# Tuning a helical minibinder against PilT

This site on the twitching motility protein PilT, from Peptostreptococcaceae, poses a mixed chemical problem. It consists largely of loops, where greasy side chains, charged groups and exposed backbone all offer a grip. A binder has to cover nonpolar surface while giving any polar group it buries a replacement for the water it loses.

The target sequence, which may be a single domain of the protein: MNFIIKEEIPMIRLLLDKAGSGKTKKMIDMANDEIGNLKGELVFIDKDNRHIHDLHRSIRLIPANEYEIDSLSNFSGFLCGIISKDYDIEKIYIDDLNKIVSVNCSNIEPCLEELERISQKYEIEIIISATSENEYDASKYGHYSLLGSKPAMTV

The starting binder, 68 residues long: MTETERILQVGEVLHENLKDIWDDMTLRKTVAFIRARFGDLTRPQARKIFRIFNENMDVYQAEQAARQ

Predicted starting complex, target first:
């Protein structure tokens, strides 16, 4: 076998779009499409459990509101706790991050930096969505690999 | 030995031992296999090698299927 090593894809990816844009559906669809190709677990973190029936049965939904999560500090500790307990986690999806940590989009950068630190430390890919308050928020976070805010290559 | 050379070395061992059972392997089992044979590798290092190897196995298995 010719073992090929390519440049790594960024470990943190952000989907940033306005409320009502279909971000949650897009996150759910991506997770469902991907789960069959993983050799580990996919954890889907959402504010609550209302989407549990939309996710493939192999995906672990974690409703953050059940665990007293309302800040970056307790969310970071929660993630490290999950990761330390379960070494089989391959990917983590975080839906609507600014609602989980109770910040508006203008203050989300420290959250992204902490998630990047966790992702790099444990070698876990993290897919994040967040709700923008205006159409220029995406340019502010352009250094993260954005998913599907505008699929220029699709027909 | 560079990181790239190390990844290739471990990847060859994974291929020789796991290629025929790869559909039944998991992330956890693969990382455990790597760390048992290469005791100097940390869990994150083993996870990185797993990810690279898994991408290569997708290509390998697609090529084998096309020959049948």
């Amino acid at each position: 076998m010719n073992f090929i090593i390519k440049e790594e894809i960024p470990m943190i990816r952000l989907l940033l779009d306005k409320a009502g844009s279909g971000k949650t559906k897009k996150m759910i669809d991506m997770a469902n499409d991907e789960i069959g190709n993983l050799k580990g677990e996919l954890v889907f973190i959402d504010k609550d459990n209302r989407h549990i029936h939309d996710l493939h049965r192999s995906i672990r939904l974690i409703p953050a509101n059940e665990y007293e999560i309302d800040s970056l500090s307790n969310f970071s500790g929660f993630l490290c706790g999950i990761i330390s307990k379960d070494y089989d986690i391959e990917k983590i999806y975080i839906d609507d991050l600014n609602k989980i940590v109770s910040v508006n989009c203008s203050n989300i950068e420290p959250c992204l930096e902490e998630l990047e630190r966790i992702s790099q430390k444990y070698e876990i890919e993290i897919i994040i969505s967040a709700t923008s308050e205006n159409e220029y928020d995406a340019s502010k976070y352009g250094h993260y690999s954005l998913l599907g805010s505008k699929p220029a290559m699709t027909v | 030995m560079t990181e790239t050379e190390r990844i290739l070395q471990v990847g060859e061992v994974l291929h020789e031992n796991l290629k025929d059972i790869w559909d039944d392997m998991t992330l956890r089992k693969t990382v455990a296999f790597i760390r048992a044979r290469f005791g100097d590798l940390t869990r994150p290092q083993a996870r990185k090698i797993f990810r690279i190897f898994n991408e290569n196995m997708d290509v390998y298995q697609a090529e084998q299927a096309a020959r049948q």

Every structure and binding effect here is a computed guess, presumably a sensible one, and nothing has been measured. Each trial mutates the best design so far, called the template. Residues belong to the binder unless assigned to the target or PilT.

## Trial 1: I7V, L27E and R43Y

When I7V, L27E and R43Y are introduced into the starting design, predicted binding is greatly weakened. In the template, I7 on helix 1 touches target I5, and R43 on helix 3 touches target Y87. L27, on helix 2, pairs backbones with target K39 and lies against PilT's G40, D88 and E90. The variant cannot be placed reliably, so its contacts are unknown. A glutamate beside two acidic residues is a plausible but unisolated culprit. The template stays.

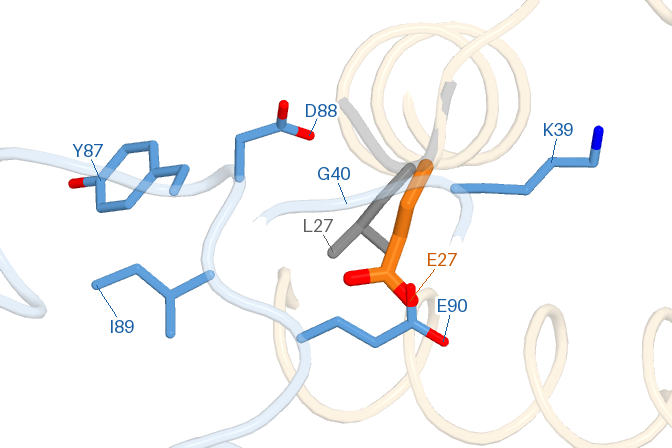
L27E laid onto the earlier design's pose near target K39, D88 and E90, with the old side chain gray, the new one orange and target residues blue. In every panel, a dashed line is a polar contact in that particular model; the text follows the consensus of the predictions, so the two can differ.

## Trial 2: H15W and R43I

Now, when it comes to H15W and R43I, modelled binding stays about where it was. Tryptophan on helix 1 takes over histidine's contact with target M1, and isoleucine rests on target Y87 as arginine does. Both seem to do the old job no better, and neither is kept.

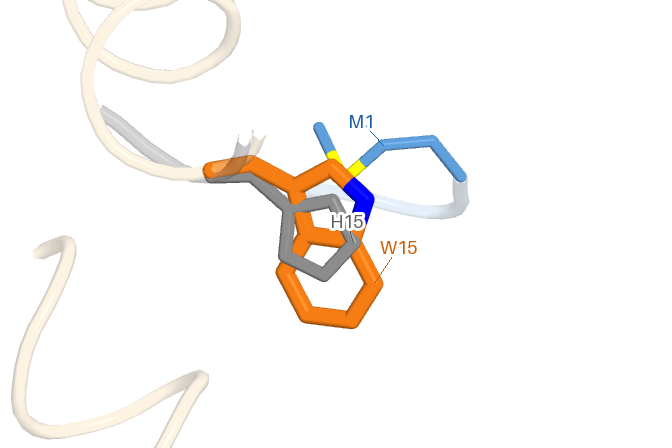
H15W beside target M1.

## Trial 3: G11M, R28S and D58N

Bearing G11M, R28S and D58N, the binder is predicted to bind more strongly. Where glycine on helix 1 only grazes target F3, methionine covers PilT's F3 and I5. S28, on helix 2, keeps the backbone hydrogen bond to target D88 and adds one from its hydroxyl. On helix 3, D58 has no steady partner, whereas N58 bonds to the backbone of target N37, as N54 now does too. Any of these could contribute, and all three mutations enter the template.

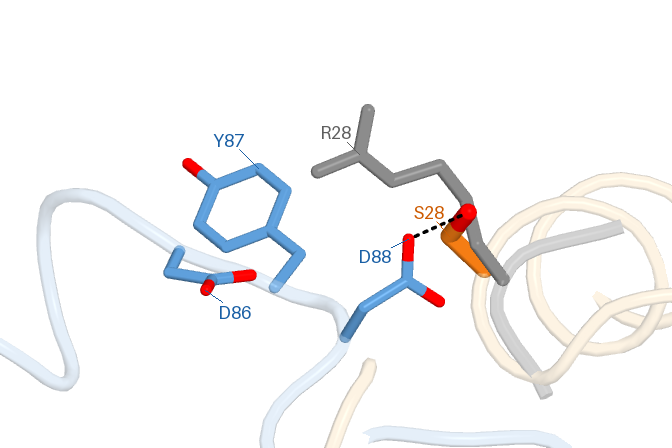
R28S with target D86, Y87 and D88.

## Trial 4: H15F and E55Q

If H15F and E55Q are applied, binding is expected to go up. Phenylalanine meets target M1 and F3 just as histidine does, but with a less polar ring that may suit them better. Q55, on helix 3, removes a charge and brushes target I9, where E55 has no lasting contact. Their effects cannot be separated, and both are carried forward.

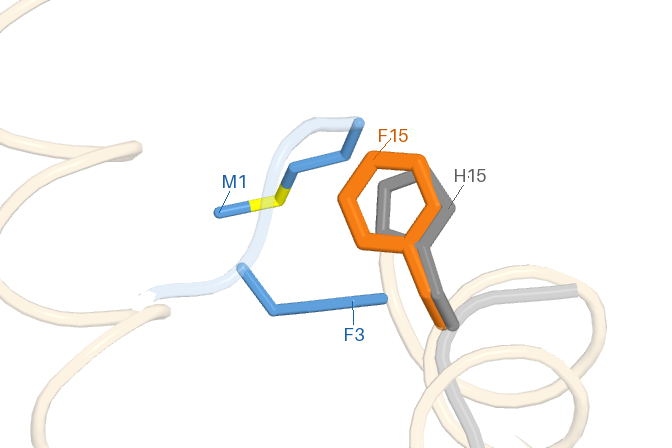
H15F with target M1 and F3.

## Trial 5: L8F, F50L and N58D

Under the L8F, F50L and N58D variant, the computed interaction is strongly disfavoured. L8, on helix 1, sits against target F3 and I5, while the bulkier phenylalanine only skims target M1 and F3. On helix 3, L50 loses the ring's contacts with target K39 and E90, and D58 loses the bond to target N37. F15 also comes off its partners, suggesting a wider shift. None is kept.

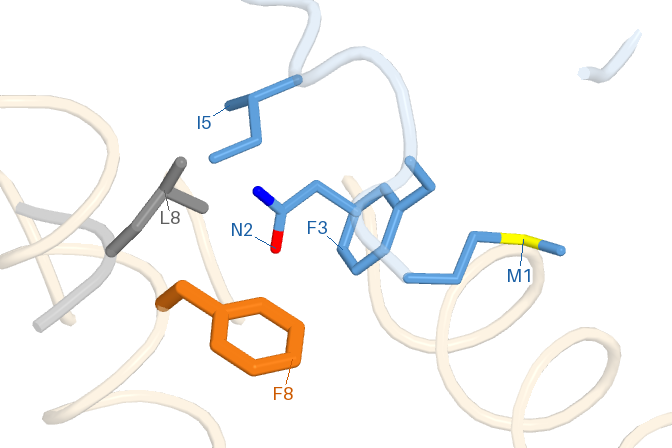
L8F with target M1, N2, F3 and I5.

## Trial 6: R43Q

In the prediction, the R43Q variant looks like neither a better nor a worse binder than the template. Glutamine hardly reaches target Y87, so arginine's packing there is probably worth little. The template keeps R43.

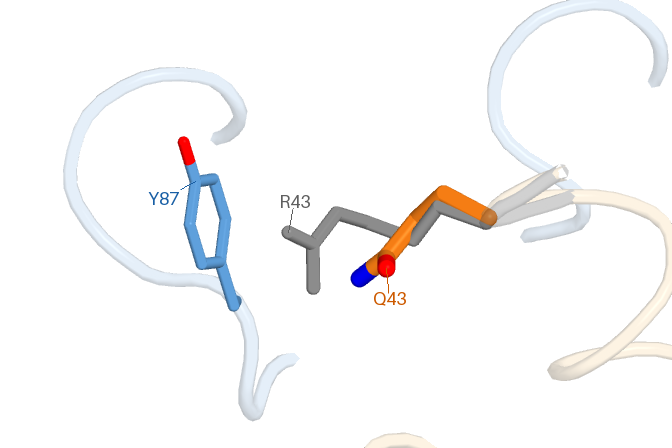
R43Q beside target Y87.

## Trial 7: E12L, F50H and N54Y

When E12L, F50H and N54Y go into the template, predicted binding is sharply weakened. L12, on helix 1, still touches target F3, and H50 retains target K39 but loses target E90. Y54 extends asparagine's reach from target N37 to PilT's L38 and K39, yet L27 loses its backbone pairing with target K39. That loss, or the more polar ring at 50, may outweigh the added contacts. All three are dropped.

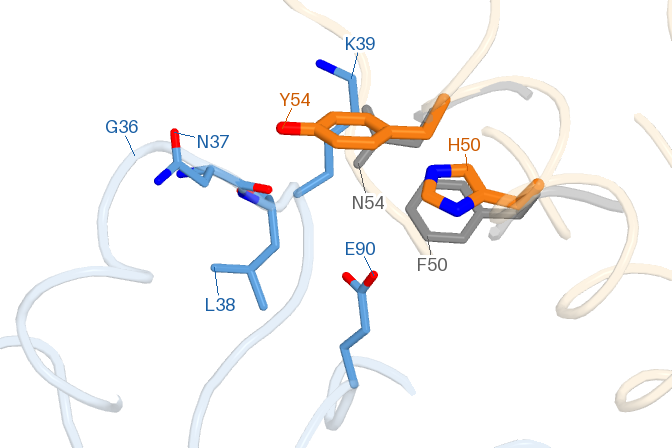
N54Y and F50H with target N37, L38, K39 and E90.

## Trial 8: M11S

With M11S, modelled binding gets worse. Serine still touches target F3 but cannot reach target I5. As the only mutation, it suggests that a long nonpolar side chain spanning both is useful, and methionine stays.

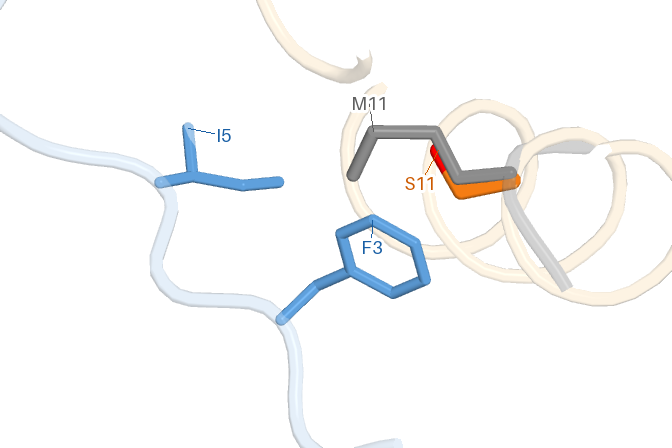
M11S with target F3 and I5.

## Trial 9: M11V and L27R

Bearing M11V and L27R, the binder is predicted to bind far less strongly. Valine also falls short of target I5. R27 keeps the pairing with target K39 and bonds to the backbone of PilT's Y87, I89, Y122 and E123. Those are the partners of R47, on helix 3, which loses most of them. The new arginine apparently competes for a site that is already filled. The template is unchanged.

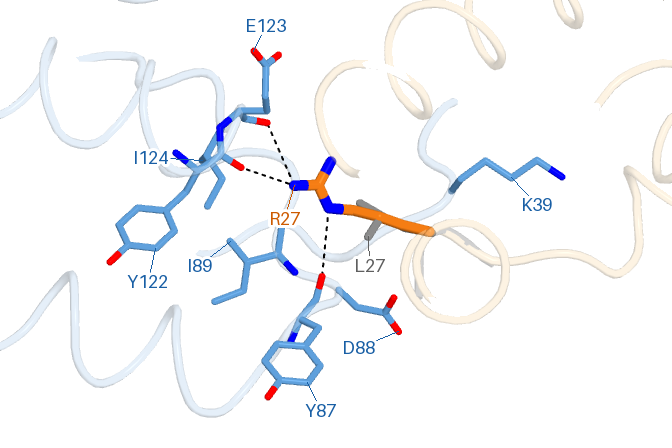
L27R with target K39, Y87, I89, Y122 and E123.

## Trial 10: N54K

If N54K is applied, computed binding goes up. Lysine preserves the hydrogen bond to the backbone of target N37, lies against that residue and adds a salt bridge to target E90. Its length and charge probably let it gain an acidic partner without giving up the old one. K54 joins the template.

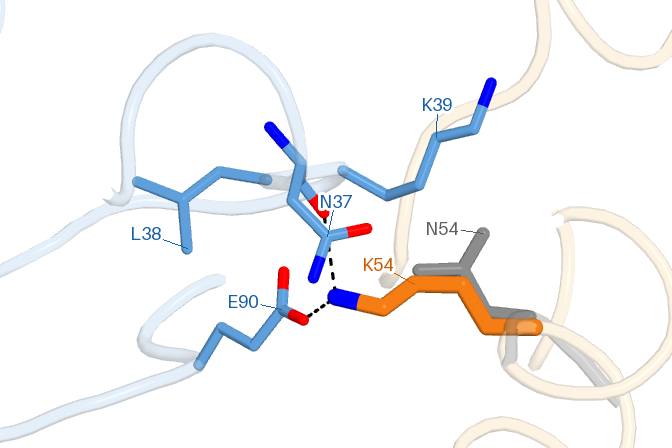
N54K with target N37, L38, K39 and E90.

## Trial 11: M25L, T26I and R43Q

Under M25L, T26I and R43Q, the interaction is predicted to be disfavoured. Positions 25 and 26, in the loop before helix 2, only graze target K39 before and after, though I26 also brushes target D88. Q43 again eases off target Y87, and F50 loses target E90. Since R43Q alone is neutral on an earlier template, suspicion falls on the loop, although its contacts offer no clear reason. None is kept.

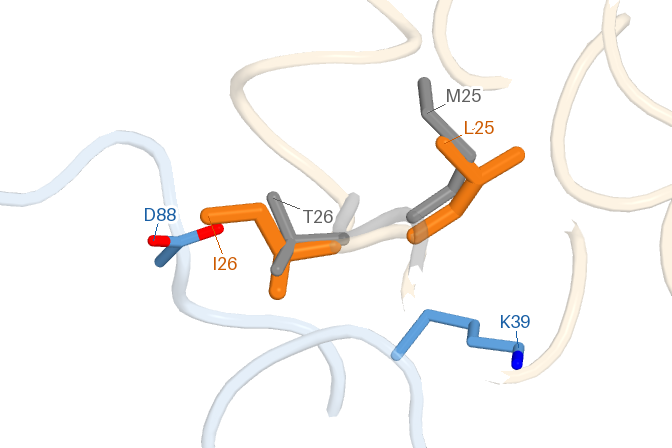
T26I and M25L with target K39 and D88.

## Trial 12: F15I, P44K and N56V

The F15I, P44K and N56V variant looks like a worse binder as modelled. I15 leaves target M1 and F3. On helix 3, K44 bonds to the backbone of target Q120, where proline only skims the surface. V56 gives up both the contact with target F3 and the hydrogen bond to target I4's backbone, which valine's side chain cannot make. The losses seem to outweigh the gain, and the template stands.

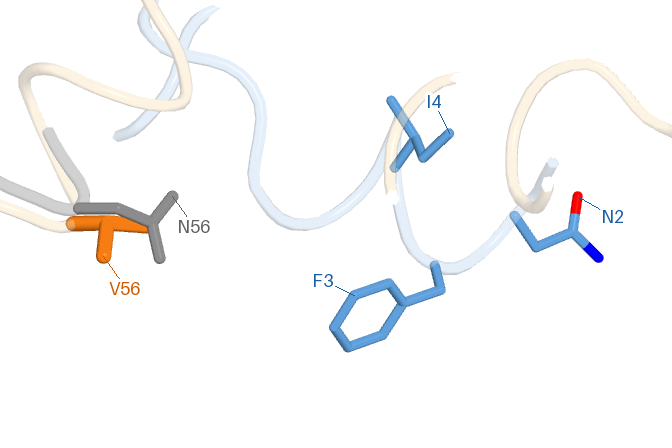
N56V with target N2, F3 and I4.

## Trial 13: M11V and R47V

When M11V and R47V are introduced, predicted binding is weakened. V11 again misses target I5. V47 merely touches target E123, replacing arginine's hydrogen bonds to the backbone of PilT's Y87, I89, Y122 and E123. Either loss could account for the decline, and neither mutation is kept.

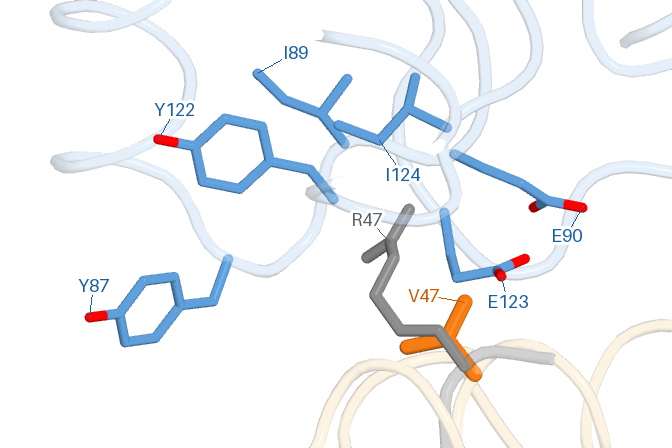
R47V with target Y87, I89, Y122 and E123.

## Trial 14: S28L, R47I and N58T

As for S28L, R47I and N58T, computed binding gets worse. L28 lies against target Y87 and D88 and keeps its backbone bond, but lacks serine's hydroxyl. I47 only touches target E123, and T58 loses target N37. Each mutation removes side-chain hydrogen bonding, so the cost may be shared. All are discarded.

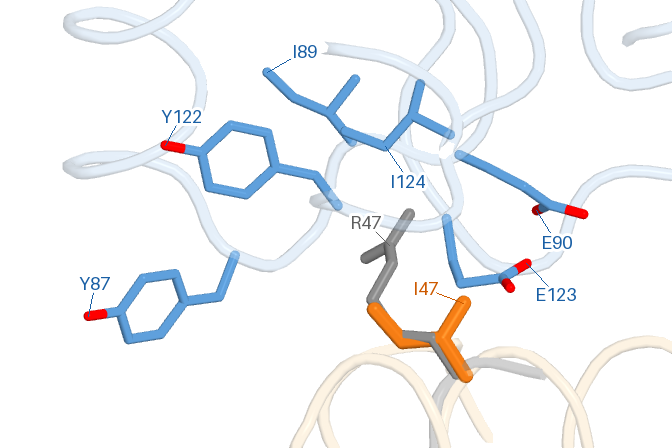
R47I with target Y87, I89, Y122 and E123.

## Trial 15: M25L, S28D and R51L

Bearing M25L, S28D and R51L, the binder is expected to bind much less strongly. R51, on helix 3, lies across PilT's I9, M11 and E125 and forms a salt bridge with target E123, whereas leucine manages only glancing contacts. D28 puts a negative charge against target D88. Both changes plausibly spoil the charge match, and a new backbone bond from L25 to target K39 does not rescue the variant. The template stays.

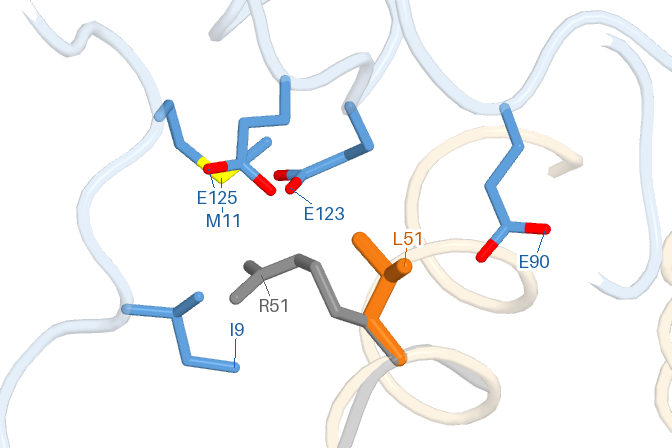
R51L with target I9, M11, E90, E123 and E125.

## Trial 16: R47D

If R47D is applied, predicted binding goes down steeply. Aspartate touches target E123 but makes none of arginine's bonds to the target backbone. A carboxylate cannot donate hydrogen bonds to carbonyls and is probably repelled by the nearby acids, which would explain why it fares worse than the variants with valine or isoleucine here. R47 stays.

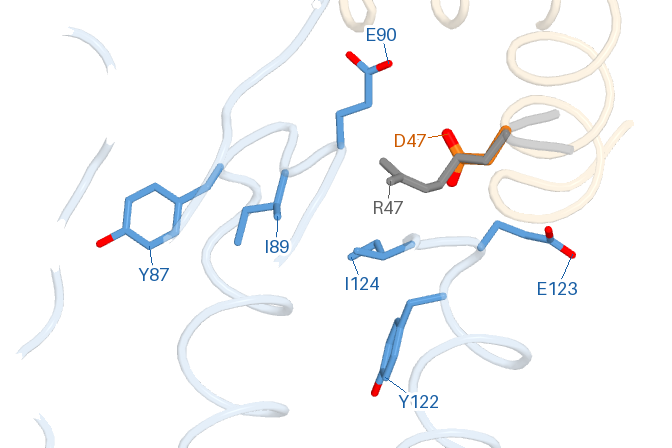
R47D with target Y87, I89, E90, Y122 and E123.

## Trial 17: F15I and K48R

Under F15I and K48R, the modelled interaction is essentially unaffected. This time I15 holds on to target M1 and F3, and R48, on helix 3, touches target E123 as lysine does. Position 15 may therefore not need a ring, which points to N56V or P44K in trial 12. Neither mutation is adopted.

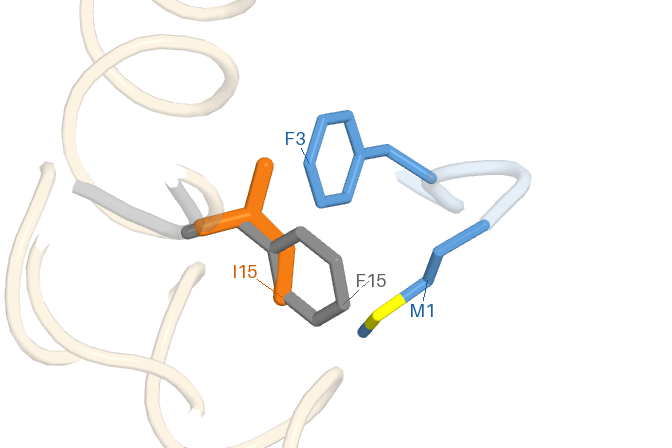
F15I with target M1 and F3.

## Trial 18: T4I

The T4I variant looks no better and no worse than the template in predicted binding. Near the start of helix 1, either side chain only brushes target I5, probably too lightly for extra hydrophobicity to pay. T4 remains.

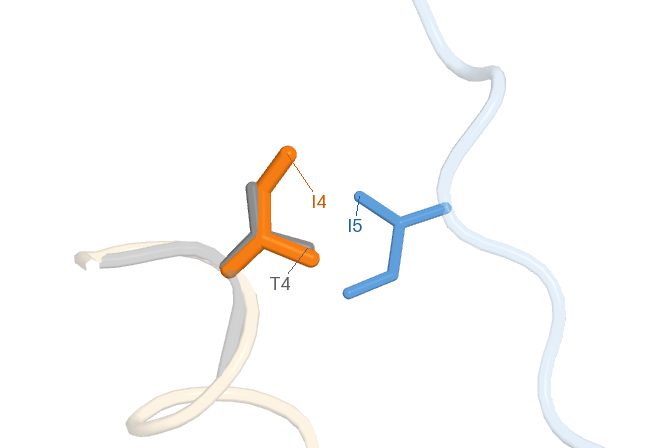
T4I beside target I5.

## Trial 19: R43Y

When R43Y is introduced alone, computed binding is weakened. Tyrosine keeps the contact with target Y87 and even bonds to its backbone. R51 loses target I9, but that also happens harmlessly in trial 18, so the contacts do not explain this result. R43 is retained.

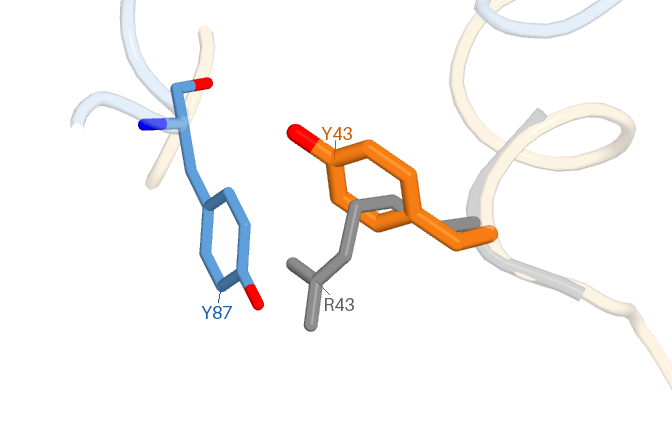
R43Y beside target Y87.

## The best design and what PilT wants

The best design is the template from trial 10, carrying G11M, H15F, R28S, N54K, E55Q and D58N. It is predicted to bind far better than the start, with a confidently modelled interface.

Its sequence: MTETERILQVMEVLFENLKDIWDDMTLSKTVAFIRARFGDLTRPQARKIFRIFKQNMNVYQAEQAARQ

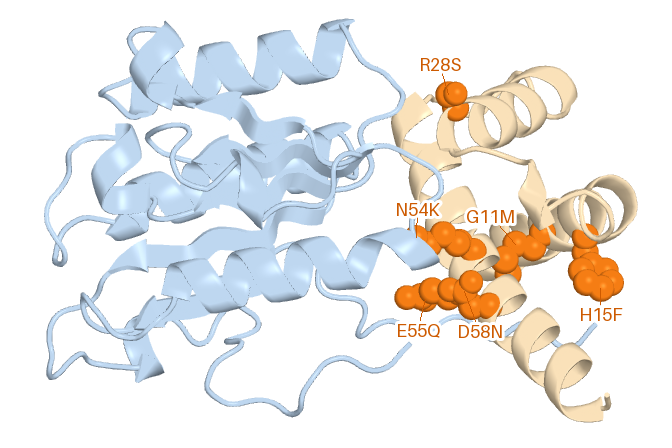
The whole final complex, with the target pale blue, the binder pale orange and side chains that differ from the start as orange spheres.

The predictions favour nonpolar cover for PilT's M1, F3 and I5, supplied on helix 1 by the binder's I7, L8, M11 and F15. Reach appears to matter at 11, while 15 seems more tolerant of shape.

Elsewhere they favour hydrogen bond donors and well-placed positive charge. The clearest cases are R47, bonded to the target backbone, and K54, paired with target E90. Evidence from combined mutations also supports R51 against target E123, a small hydroxyl at 28 for target D88, and asparagines at 56 and 58 for target I4 and N37. It likewise supports keeping the nonpolar L27 and F50 against target K39 and E90.

The predictions disfavour acidic residues facing this acidic surface, clearly at 47 and possibly at 27 and 28. They also argue against short side chains at 11, tyrosine at 43 and a second arginine competing with R47. New contacts seem most useful when the main existing ones survive.